Our target is an Archaeoglobaceae protein of the YkgJ cysteine cluster family: MIPRENLIPWREIEKWMCVHCGYCCKEYDVPLSFEEEERLRIFGDVFVKGKLGVYLKKNETCVFRKNGRCAIYEIRPKACEKYPFFFREEGEREAEFEFQGKRFFVYVDKNCGGIGKGEEVERVIEKILRRILLVV

Our starting design is a minibinder of 67 residues: NNEKKLSPEEREKLLKELEEILKEVREEAKKEGVDIDIIFDKKNKFLELEGSKKAIKFLEKIRKRYQ

Predicted structure:
């Protein structure tokens, strides 16, 4: 579980890319949609199911973390595709992000190893939002 | 032996049960003086329970209870 204190406004970082650090594979409790559960069922016993929903199974780290990478990287759950970014409807002014006439409040897990690397963070957030809106 | 895909009616029933649970969780957190956030995207069945480090033991208890 990622504590609130780890989440900082997106404006506090300049760049991001996934560097396969594995932090989220260990620390993030990944929720699955009904459709994601159906899609991943072919991999067998990879779920923890309960009244709060269905989550990826973990033994110290995610069941799909293999040999320093995610074995299903190209078909990751939406929660993993969005990580380290967390989207809210309310928040601090420094977290405000406008996209296609809608206002979001975007936070970043400061412990992600990809911070400071890769693309400008604004472009990364836009790409994520395009994927979320298309799925919705 | 494949698990059956849930019908829209079965999905809606599970989501309603989850909403009732979340209502109880909010009330229990208030009673214990614990500050939490519940982020629930019903359309995508995306649930996050958040809180400060002080709230983490409470949230772990909740996850365990409803596992």
């Amino acid at each position: 579980m990622i504590p609130r204190e780890n989440l900082i406004p997106w404006r506090e970082i300049e760049k991001w890319m996934c560097v396969h650090c594995g932090y989220c594979c260990k620390e993030y409790d990944v929720p699955l949609s009904f459709e994601e559960e159906e899609r991943l069922r072919i991999f067998g016993d990879v779920f923890v199911k309960g009244k709060l929903g269905v989550y990826l199974k973990k033994n110290e780290t995610c069941v799909f973390r293999k040999n320093g990478r995610c074995a299903i990287y190209e078909i990751r759950p939406k929660a993993c595709e969005k990580y380290p970014f967390f989207f809210r409807e309310e928040g601090e002014r420094e977290a405000e992000f406008e996209f296609q006439g809608k206002r979001f409040f975007v936070y970043v897990d400061k412990n992600c190893g990809g911070i400071g690397k890769g693309e400008e963070v604004e472009r990364v957030i836009e790409k994520i939002l395009r994927r979320i809106l298309l799925v919705v | 032996n494949n698990e059956k895909k849930l019908s829209p009616e079965e999905r809606e029933k599970l989501l309603k049960e989850l909403e009732e649970i979340l209502k109880e969780v909010r009330e229990e957190a208030k009673k214990e003086g614990v500050d939490i956030d519940i982020i629930f995207d019903k359309k995508n069945k995306f649930l996050e329970l958040e809180g400060s480090k002080k709230a983490i033991k409470f949230l772990e208890k909740i996850r365990k209870r409803y596992q």

Let's look at the site. The binder's first helix lies against target Phe34, Lys51 and Leu52. Its second strand runs past target Tyr28, Pro31, Ala79 and Phe86, and its second helix covers target Met1 and Pro3. Acidic binder side chains pair with target Arg4 and Arg88.

The structures and binding effects we'll discuss are all model predictions, so experiments might tell a different story. Every replacement is in the binder, and we compare each mutant with the parent, meaning the best design so far.

## Mutant 1

We begin with Asp35→Trp, at a loop position that forms a salt bridge with target Arg4. The calculation disfavors it. Tryptophan finds no lasting partner, and although binder Asp37 now pairs with target Arg88, binder Ile39 leaves that residue. Giving up a charge pair for unused bulk probably explains the cost.

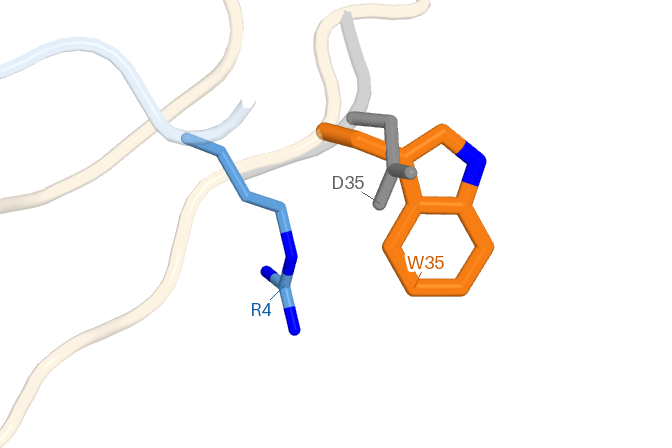
Asp35→Trp beside target Arg4, with the old side chain gray, the new one orange and target residues blue. Here and below, any dashes link polar atoms that lie close in one sampled model; a bond that most other predictions lack is treated as absent in the text.

## Mutant 2

Now take Lys5→Tyr and Gly51→Tyr, both in loops. Lys5 rests against target Glu38, while Gly51 shares a backbone hydrogen bond with target Arg4.

This mutant ranks far lower. Yet Tyr5 reaches target Phe34, Glu37, Glu38 and Arg41, and Tyr51 lies along target Met1 through Arg4. Elsewhere, binder Leu47 loses its backbone hydrogen bond to target Tyr55. Accommodating the rings may disturb the strand's fit, though we can't separate their effects.

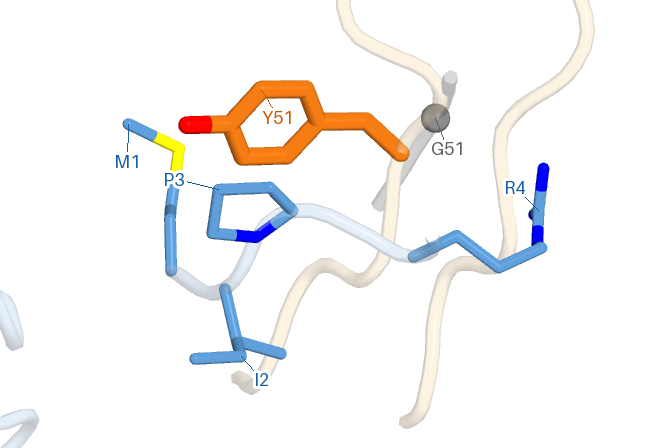
Gly51→Tyr with target Met1, Ile2, Pro3 and Arg4.

## Mutant 3

Leu14→Thr changes a first-helix residue that only grazes target Phe34. The ranking is essentially unchanged, and we keep the parent. Threonine settles against that ring while binder Lys45 leaves target Ser33, so small gains and losses may cancel.

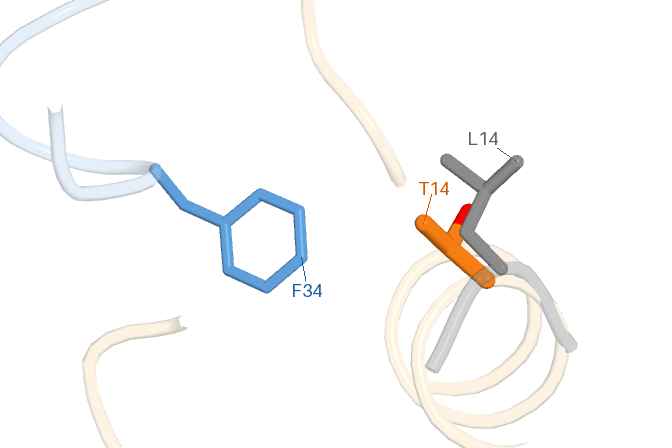
Leu14→Thr beside target Phe34.

## Mutant 4

Glu50→Arg reverses a charge on the second strand, where glutamate pairs with target Arg88. It is predicted to be tolerated, with no gain to carry forward. The arginine lies against target Arg4, Leu7 and Phe86 and hydrogen-bonds to the backbone of target Ile2. Those contacts plausibly offset having a positive charge near target Arg88.

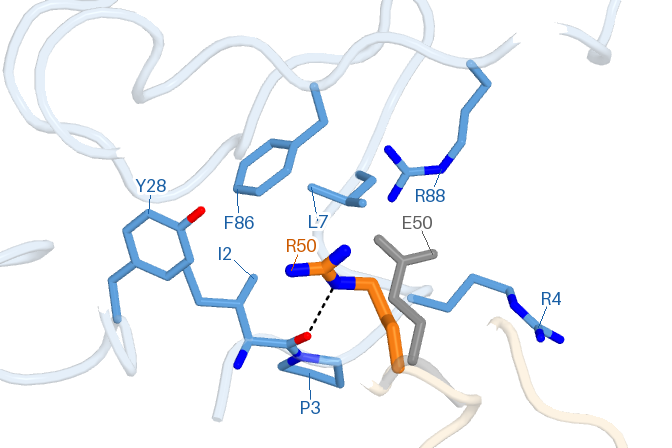
Glu50→Arg among target Ile2, Arg4, Leu7, Phe86 and Arg88.

## Mutant 5

Here we combine Leu18→Met and Glu50→Gln. Leu18 touches target Leu52 from the first helix, and Glu50 has its salt bridge to target Arg88.

The pair is favored by the calculation and becomes the parent. Met18 stays on target Leu52, joined by binder Ile21 and Leu22, and Gln50 holds target Arg88 through a hydrogen bond. Flexible methionine may let the helix settle more closely, but either replacement could be responsible.

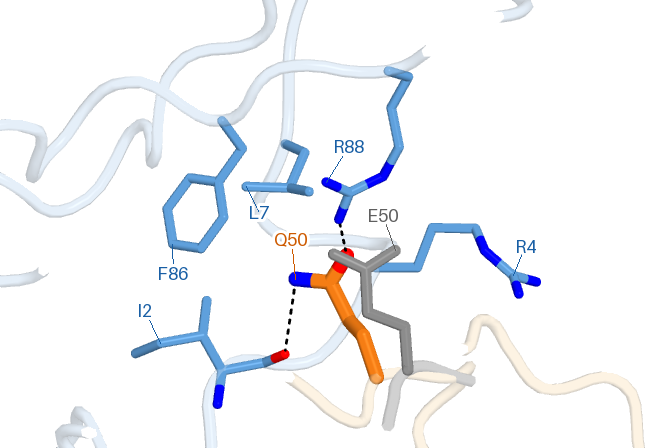
Glu50→Gln with target Ile2, Arg4, Leu7, Phe86 and Arg88.

## Mutant 6

Next come Glu17→Gln and Leu49→Phe. Glu17, on the first helix, has no persistent target contact, and Leu49, on the second strand, brushes target Met1 and Leu52.

The mutant ranks lower. Gln17 remains unengaged, and Phe49 only skims target Met1, Leu52 and Tyr55. These contacts don't explain the decline.

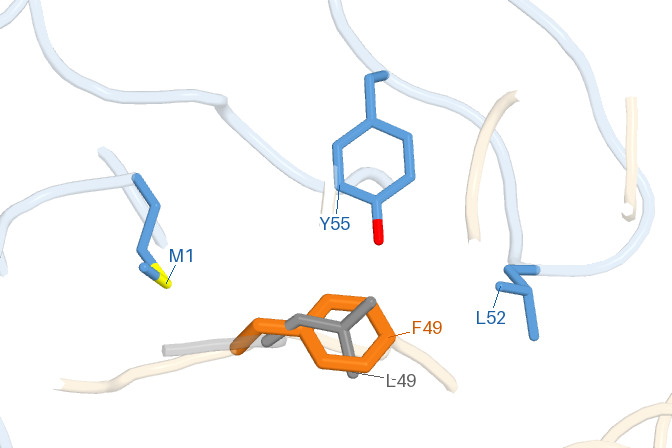
Leu49→Phe near target Met1, Leu52 and Tyr55.

## Mutant 7

Glu17→Met and Lys43→Leu make a helix position and a loop position hydrophobic. Neither residue holds the target steadily in this parent.

Together they are predicted to be severely damaging, and the binder can no longer be placed reliably. Perhaps these charges support its own fold or its electrostatic match to the target, but we have no trustworthy contacts to check.

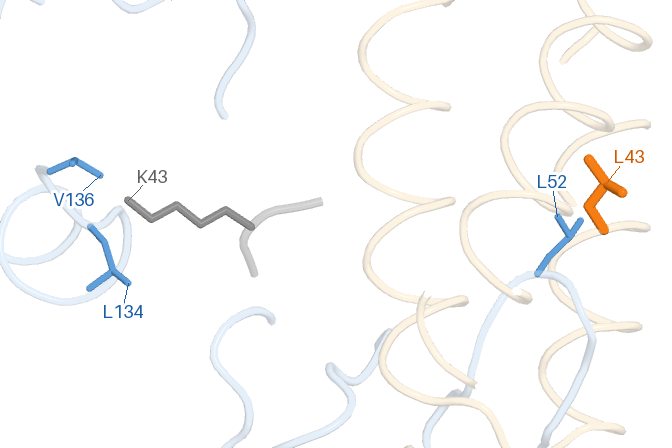
Lys43→Leu, overlaid on the parent's pose, with target Leu52, Leu134 and Val136.

## Mutant 8

Consider Met18→His with Lys45→Met. Met18 sits against target Leu52, and Lys45, on the second strand, against target Phe34.

The calculation disfavors this combination. His18 exchanges that packing for a hydrogen bond to the backbone of target Lys51. Met45 keeps its contact, but binder Arg11 loses target Phe34 and Glu38. A polar ring may suit the leucine patch poorly, although the replacement at 45 could also contribute.

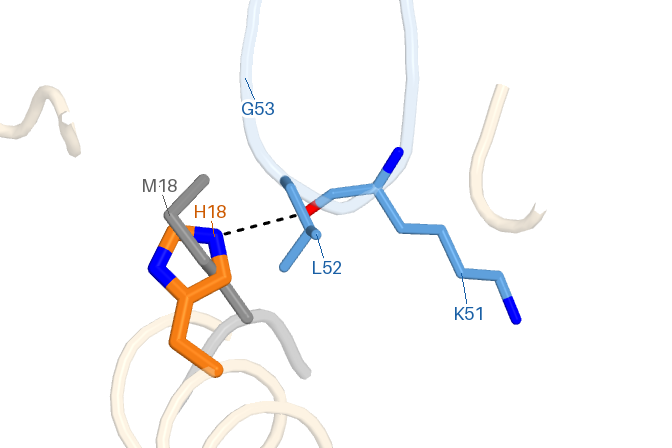
Met18→His beside target Lys51, Leu52 and Gly53.

## Mutant 9

What about Arg11→Tyr and Asn44→Leu? From the first helix, Arg11 leans on target Phe34 and pairs with target Glu38. Asn44, in a loop, lightly contacts target Ser33 and Lys78.

The mutant ranks much lower, with no dependable bound arrangement. Tyrosine cannot reproduce arginine's salt bridge, which is one plausible cause; losing a polar loop residue is another.

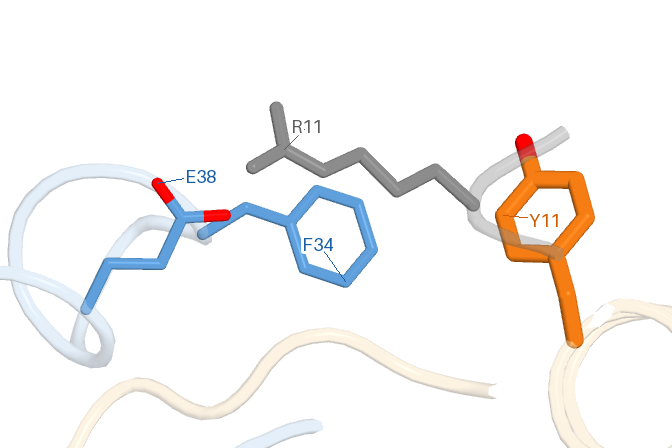
Arg11→Tyr, overlaid on the parent's pose, with target Phe34 and Glu38.

## Mutant 10

Asp37→Trp and Gln67→Trp introduce large rings. Asp37, on the first strand, forms a salt bridge with target Arg4, and the terminal Gln67 touches target Val48.

The change is predicted to be damaging. Trp37 lies against target Arg4 and Arg88, while Trp67 spreads over much of the target stretch from Val48 to Tyr55. The added surface may fail to repay the lost charge pair, echoing what we saw at binder position 35.

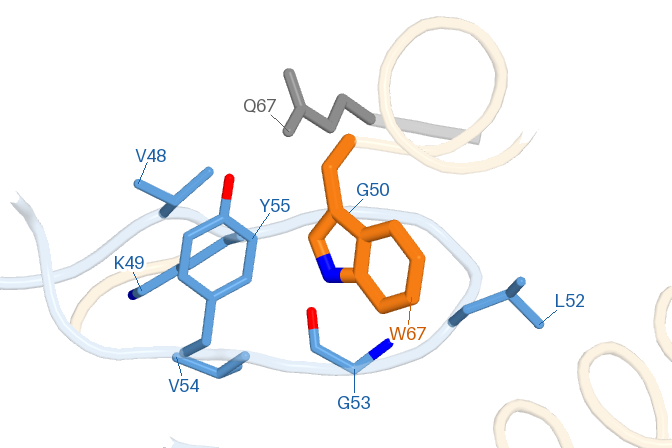
Gln67→Trp along target Val48, Lys49, Gly50, Leu52, Gly53 and Tyr55.

## Mutant 11

Now we have Glu3→Val and Phe46→Tyr. Glu3, in the opening loop, pairs with target Arg41 and Lys49 but also sits near the like-charged target Glu37. Phe46, on the second strand, contacts target Pro31 and Ala79.

This ranks about level with the parent, which stays. Val3 merely grazes target Arg41, while Tyr46 keeps the ring's contacts and hydrogen-bonds to target Lys82. That bond and the relieved repulsion may balance the lost salt bridges.

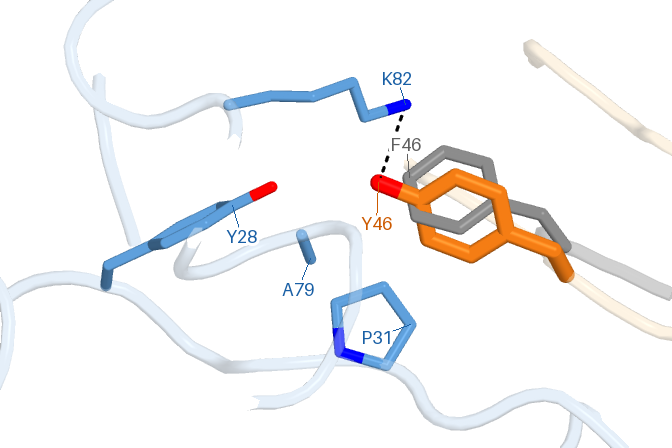
Phe46→Tyr among target Tyr28, Pro31, Ala79 and Lys82.

## Mutant 12

Phe46→Met, on its own, replaces the ring resting on target Pro31 and Ala79. It is predicted to be tolerated, leaving the parent in place. Methionine lies along target Pro31, Leu32 and Ser33, suggesting that a flexible hydrophobic chain can stand in for an aromatic one here.

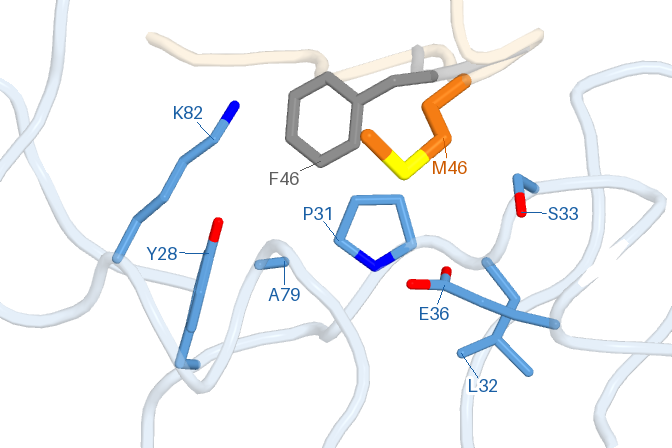
Phe46→Met with target Pro31, Leu32, Ser33 and Ala79.

## Mutant 13

Take Glu48→Phe and Ser52→Asn. On the second strand, Glu48 hydrogen-bonds to target Tyr28 and lies against both it and target Phe86. Ser52, in the following loop, skims target Arg4 and Glu5.

The calculation strongly disfavors the pair and gives no reliable placement. Phenylalanine might look suited to aromatic neighbors, but it cannot make glutamate's hydrogen bond. That is a likely cause, though we can't exclude the loop replacement.

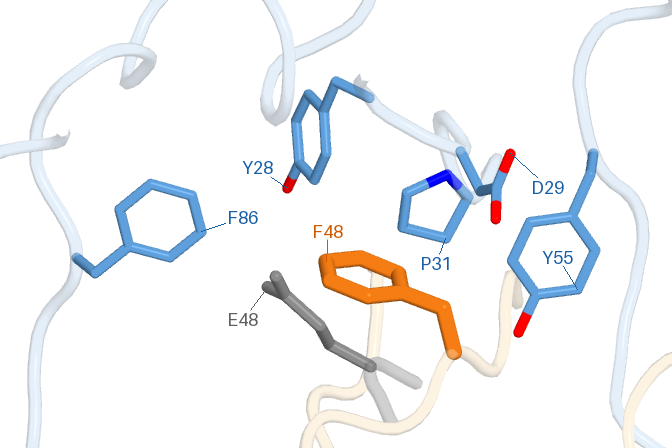
Glu48→Phe, overlaid on the parent's pose, with target Tyr28, Pro31, Tyr55 and Phe86.

## Mutant 14

Ile39→Leu alters a first-strand residue lying against target Arg88. The ranking hardly moves, so we retain isoleucine. Leucine makes the same contact, which suggests that the exact branching matters little.

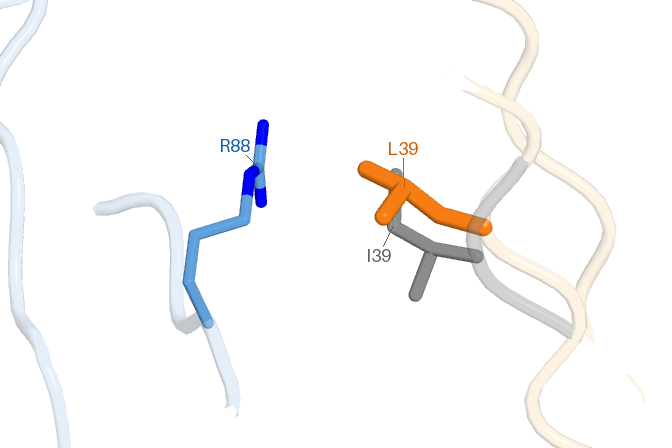
Ile39→Leu beside target Arg88.

## Mutant 15

Ile36→Ala shortens a loop residue that has only a glancing contact with target Arg4. It is predicted to be advantageous, and we carry it forward.

Alanine itself is no more engaged, but neighboring Asp35 gains a backbone hydrogen bond to target Arg4. Binder Lys43 and Asn44 also bond to the target backbone at Val135 and Ile132, respectively, while binder Lys53 leaves target Pro3 and Glu5. The benefit looks indirect, as though removing bulk lets the binder reseat.

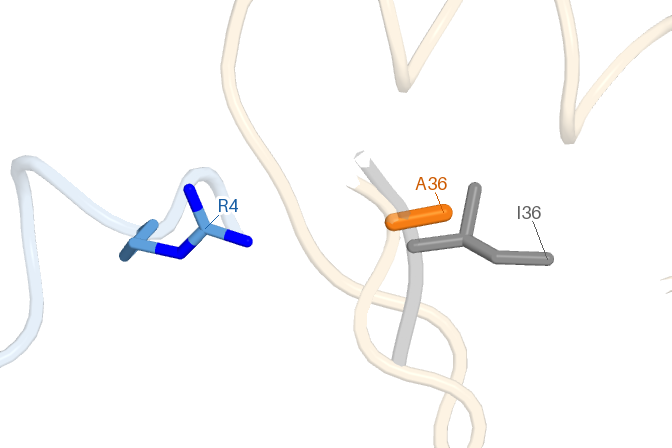
Ile36→Ala near target Arg4.

## Mutant 16

Phe46→Tyr now comes with Gln50→Lys. In this parent, Phe46 nestles among target Lys78, Ala79, Lys82, Ile132 and Leu133, and Gln50 hydrogen-bonds to target Arg88.

The mutant ranks far lower, and the binder shifts. Tyr46 contacts target Pro31 and Lys82, Lys50 meets target Arg88 without the hydrogen bond, and binder Asp35 loses target Arg4. Tyrosine at 46 and a positive charge at 50 were each tolerated earlier, so the trouble may lie in this combination or this parent's fit.

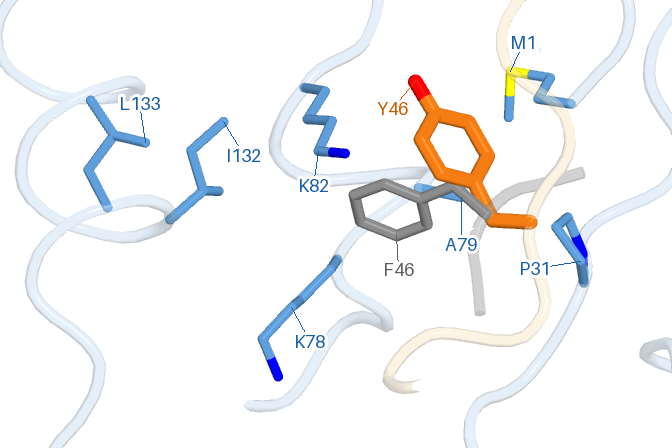
Phe46→Tyr among target Pro31, Lys78, Ala79, Lys82, Ile132 and Leu133.

## Mutant 17

At the same positions, consider Phe46→Met and Gln50→Gly. Again we start with the ring near target Ala79 and Ile132, and the amide bonded to target Arg88.

This mutant ranks higher and becomes the parent. Met46 fits against target Pro31, Ala79 and Lys82, while Gly50 just brushes target Ile2. Binder Glu48 now forms a salt bridge with target Arg88, and binder Leu49 pairs its backbone with target Ile2. Since methionine alone was neutral in an earlier parent, glycine may be making room for its neighbors, but its effect isn't isolated.

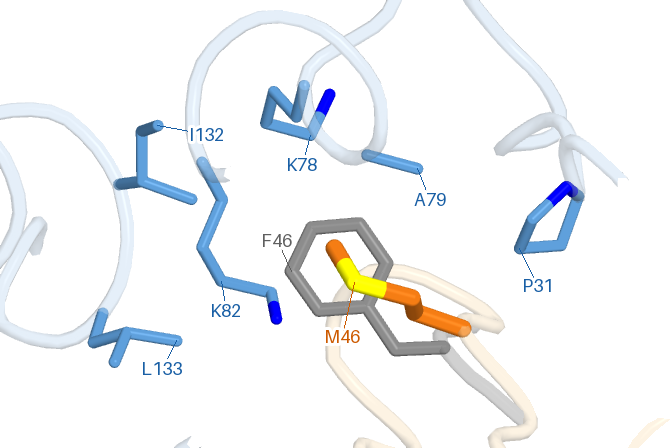
Phe46→Met among target Pro31, Lys78, Ala79, Lys82, Ile132 and Leu133.

## Mutant 18

Ser52→Glu and Ile56→Thr change a loop residue grazing target Arg4 and a second-helix residue resting on target Met1. They are predicted to be tolerated, and the parent stays. Glu52 forms no salt bridge with target Arg4, and Thr56 only skims target Met1, so these side chains may contribute little.

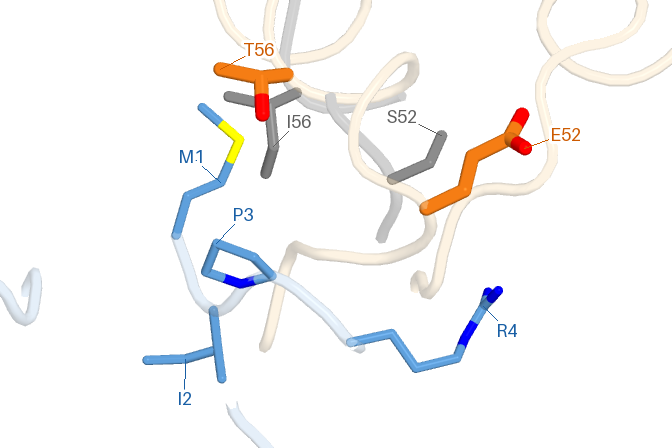
Ile56→Thr and Ser52→Glu with target Met1, Ile2, Pro3 and Arg4.

The best design overall is mutant 17, which ranks far higher than the start and carries Leu18→Met, Ile36→Ala, Phe46→Met and, by way of glutamine, Glu50→Gly. Its interface is predicted with confidence.

Here is its sequence: NNEKKLSPEEREKLLKEMEEILKEVREEAKKEGVDADIIFDKKNKMLELGGSKKAIKFLEKIRKRYQ

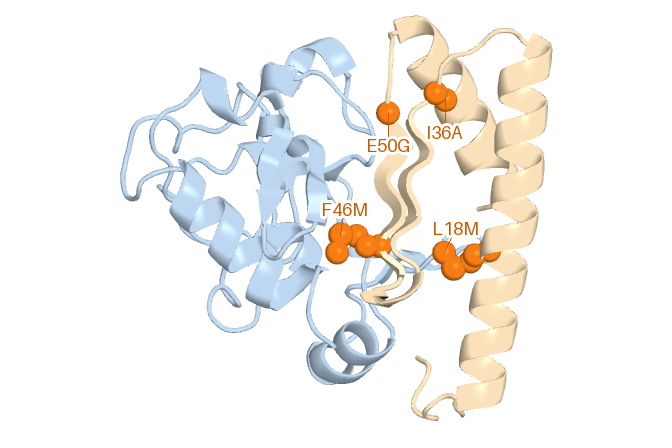
The final complex, with the target pale blue, the binder pale orange and side chains that differ from the start as orange spheres.

So what does this target want? The predictions favor hydrophobic cover for target Phe34, from binder Leu6, Leu14 and Leu15, and for target Leu52, from binder Met18, Ile21, Leu22, Leu47 and Tyr66. A flexible hydrophobic side chain at binder position 46 suits target Pro31 and Ala79, while the second helix covers target Met1.

Around those patches, they favor complementary charges: binder Arg11 facing target Glu35 and Glu38, binder Asp35 and Asp37 facing target Arg4, and binder Glu48 facing target Lys82 and Arg88. Small residues at binder positions 36 and 50 accompany added backbone hydrogen bonds to the target's amino-terminal segment.

The predictions argue against trading those charges for aromatic rings, even where contact grows. They also disfavor mutants with rings at binder positions 49 or 51, histidine at 18, or leucine at 43 or 44, though each came with a second replacement. What they favor is a binder that keeps its charge pairs, covers the hydrophobic patches and leaves room for the backbones to meet.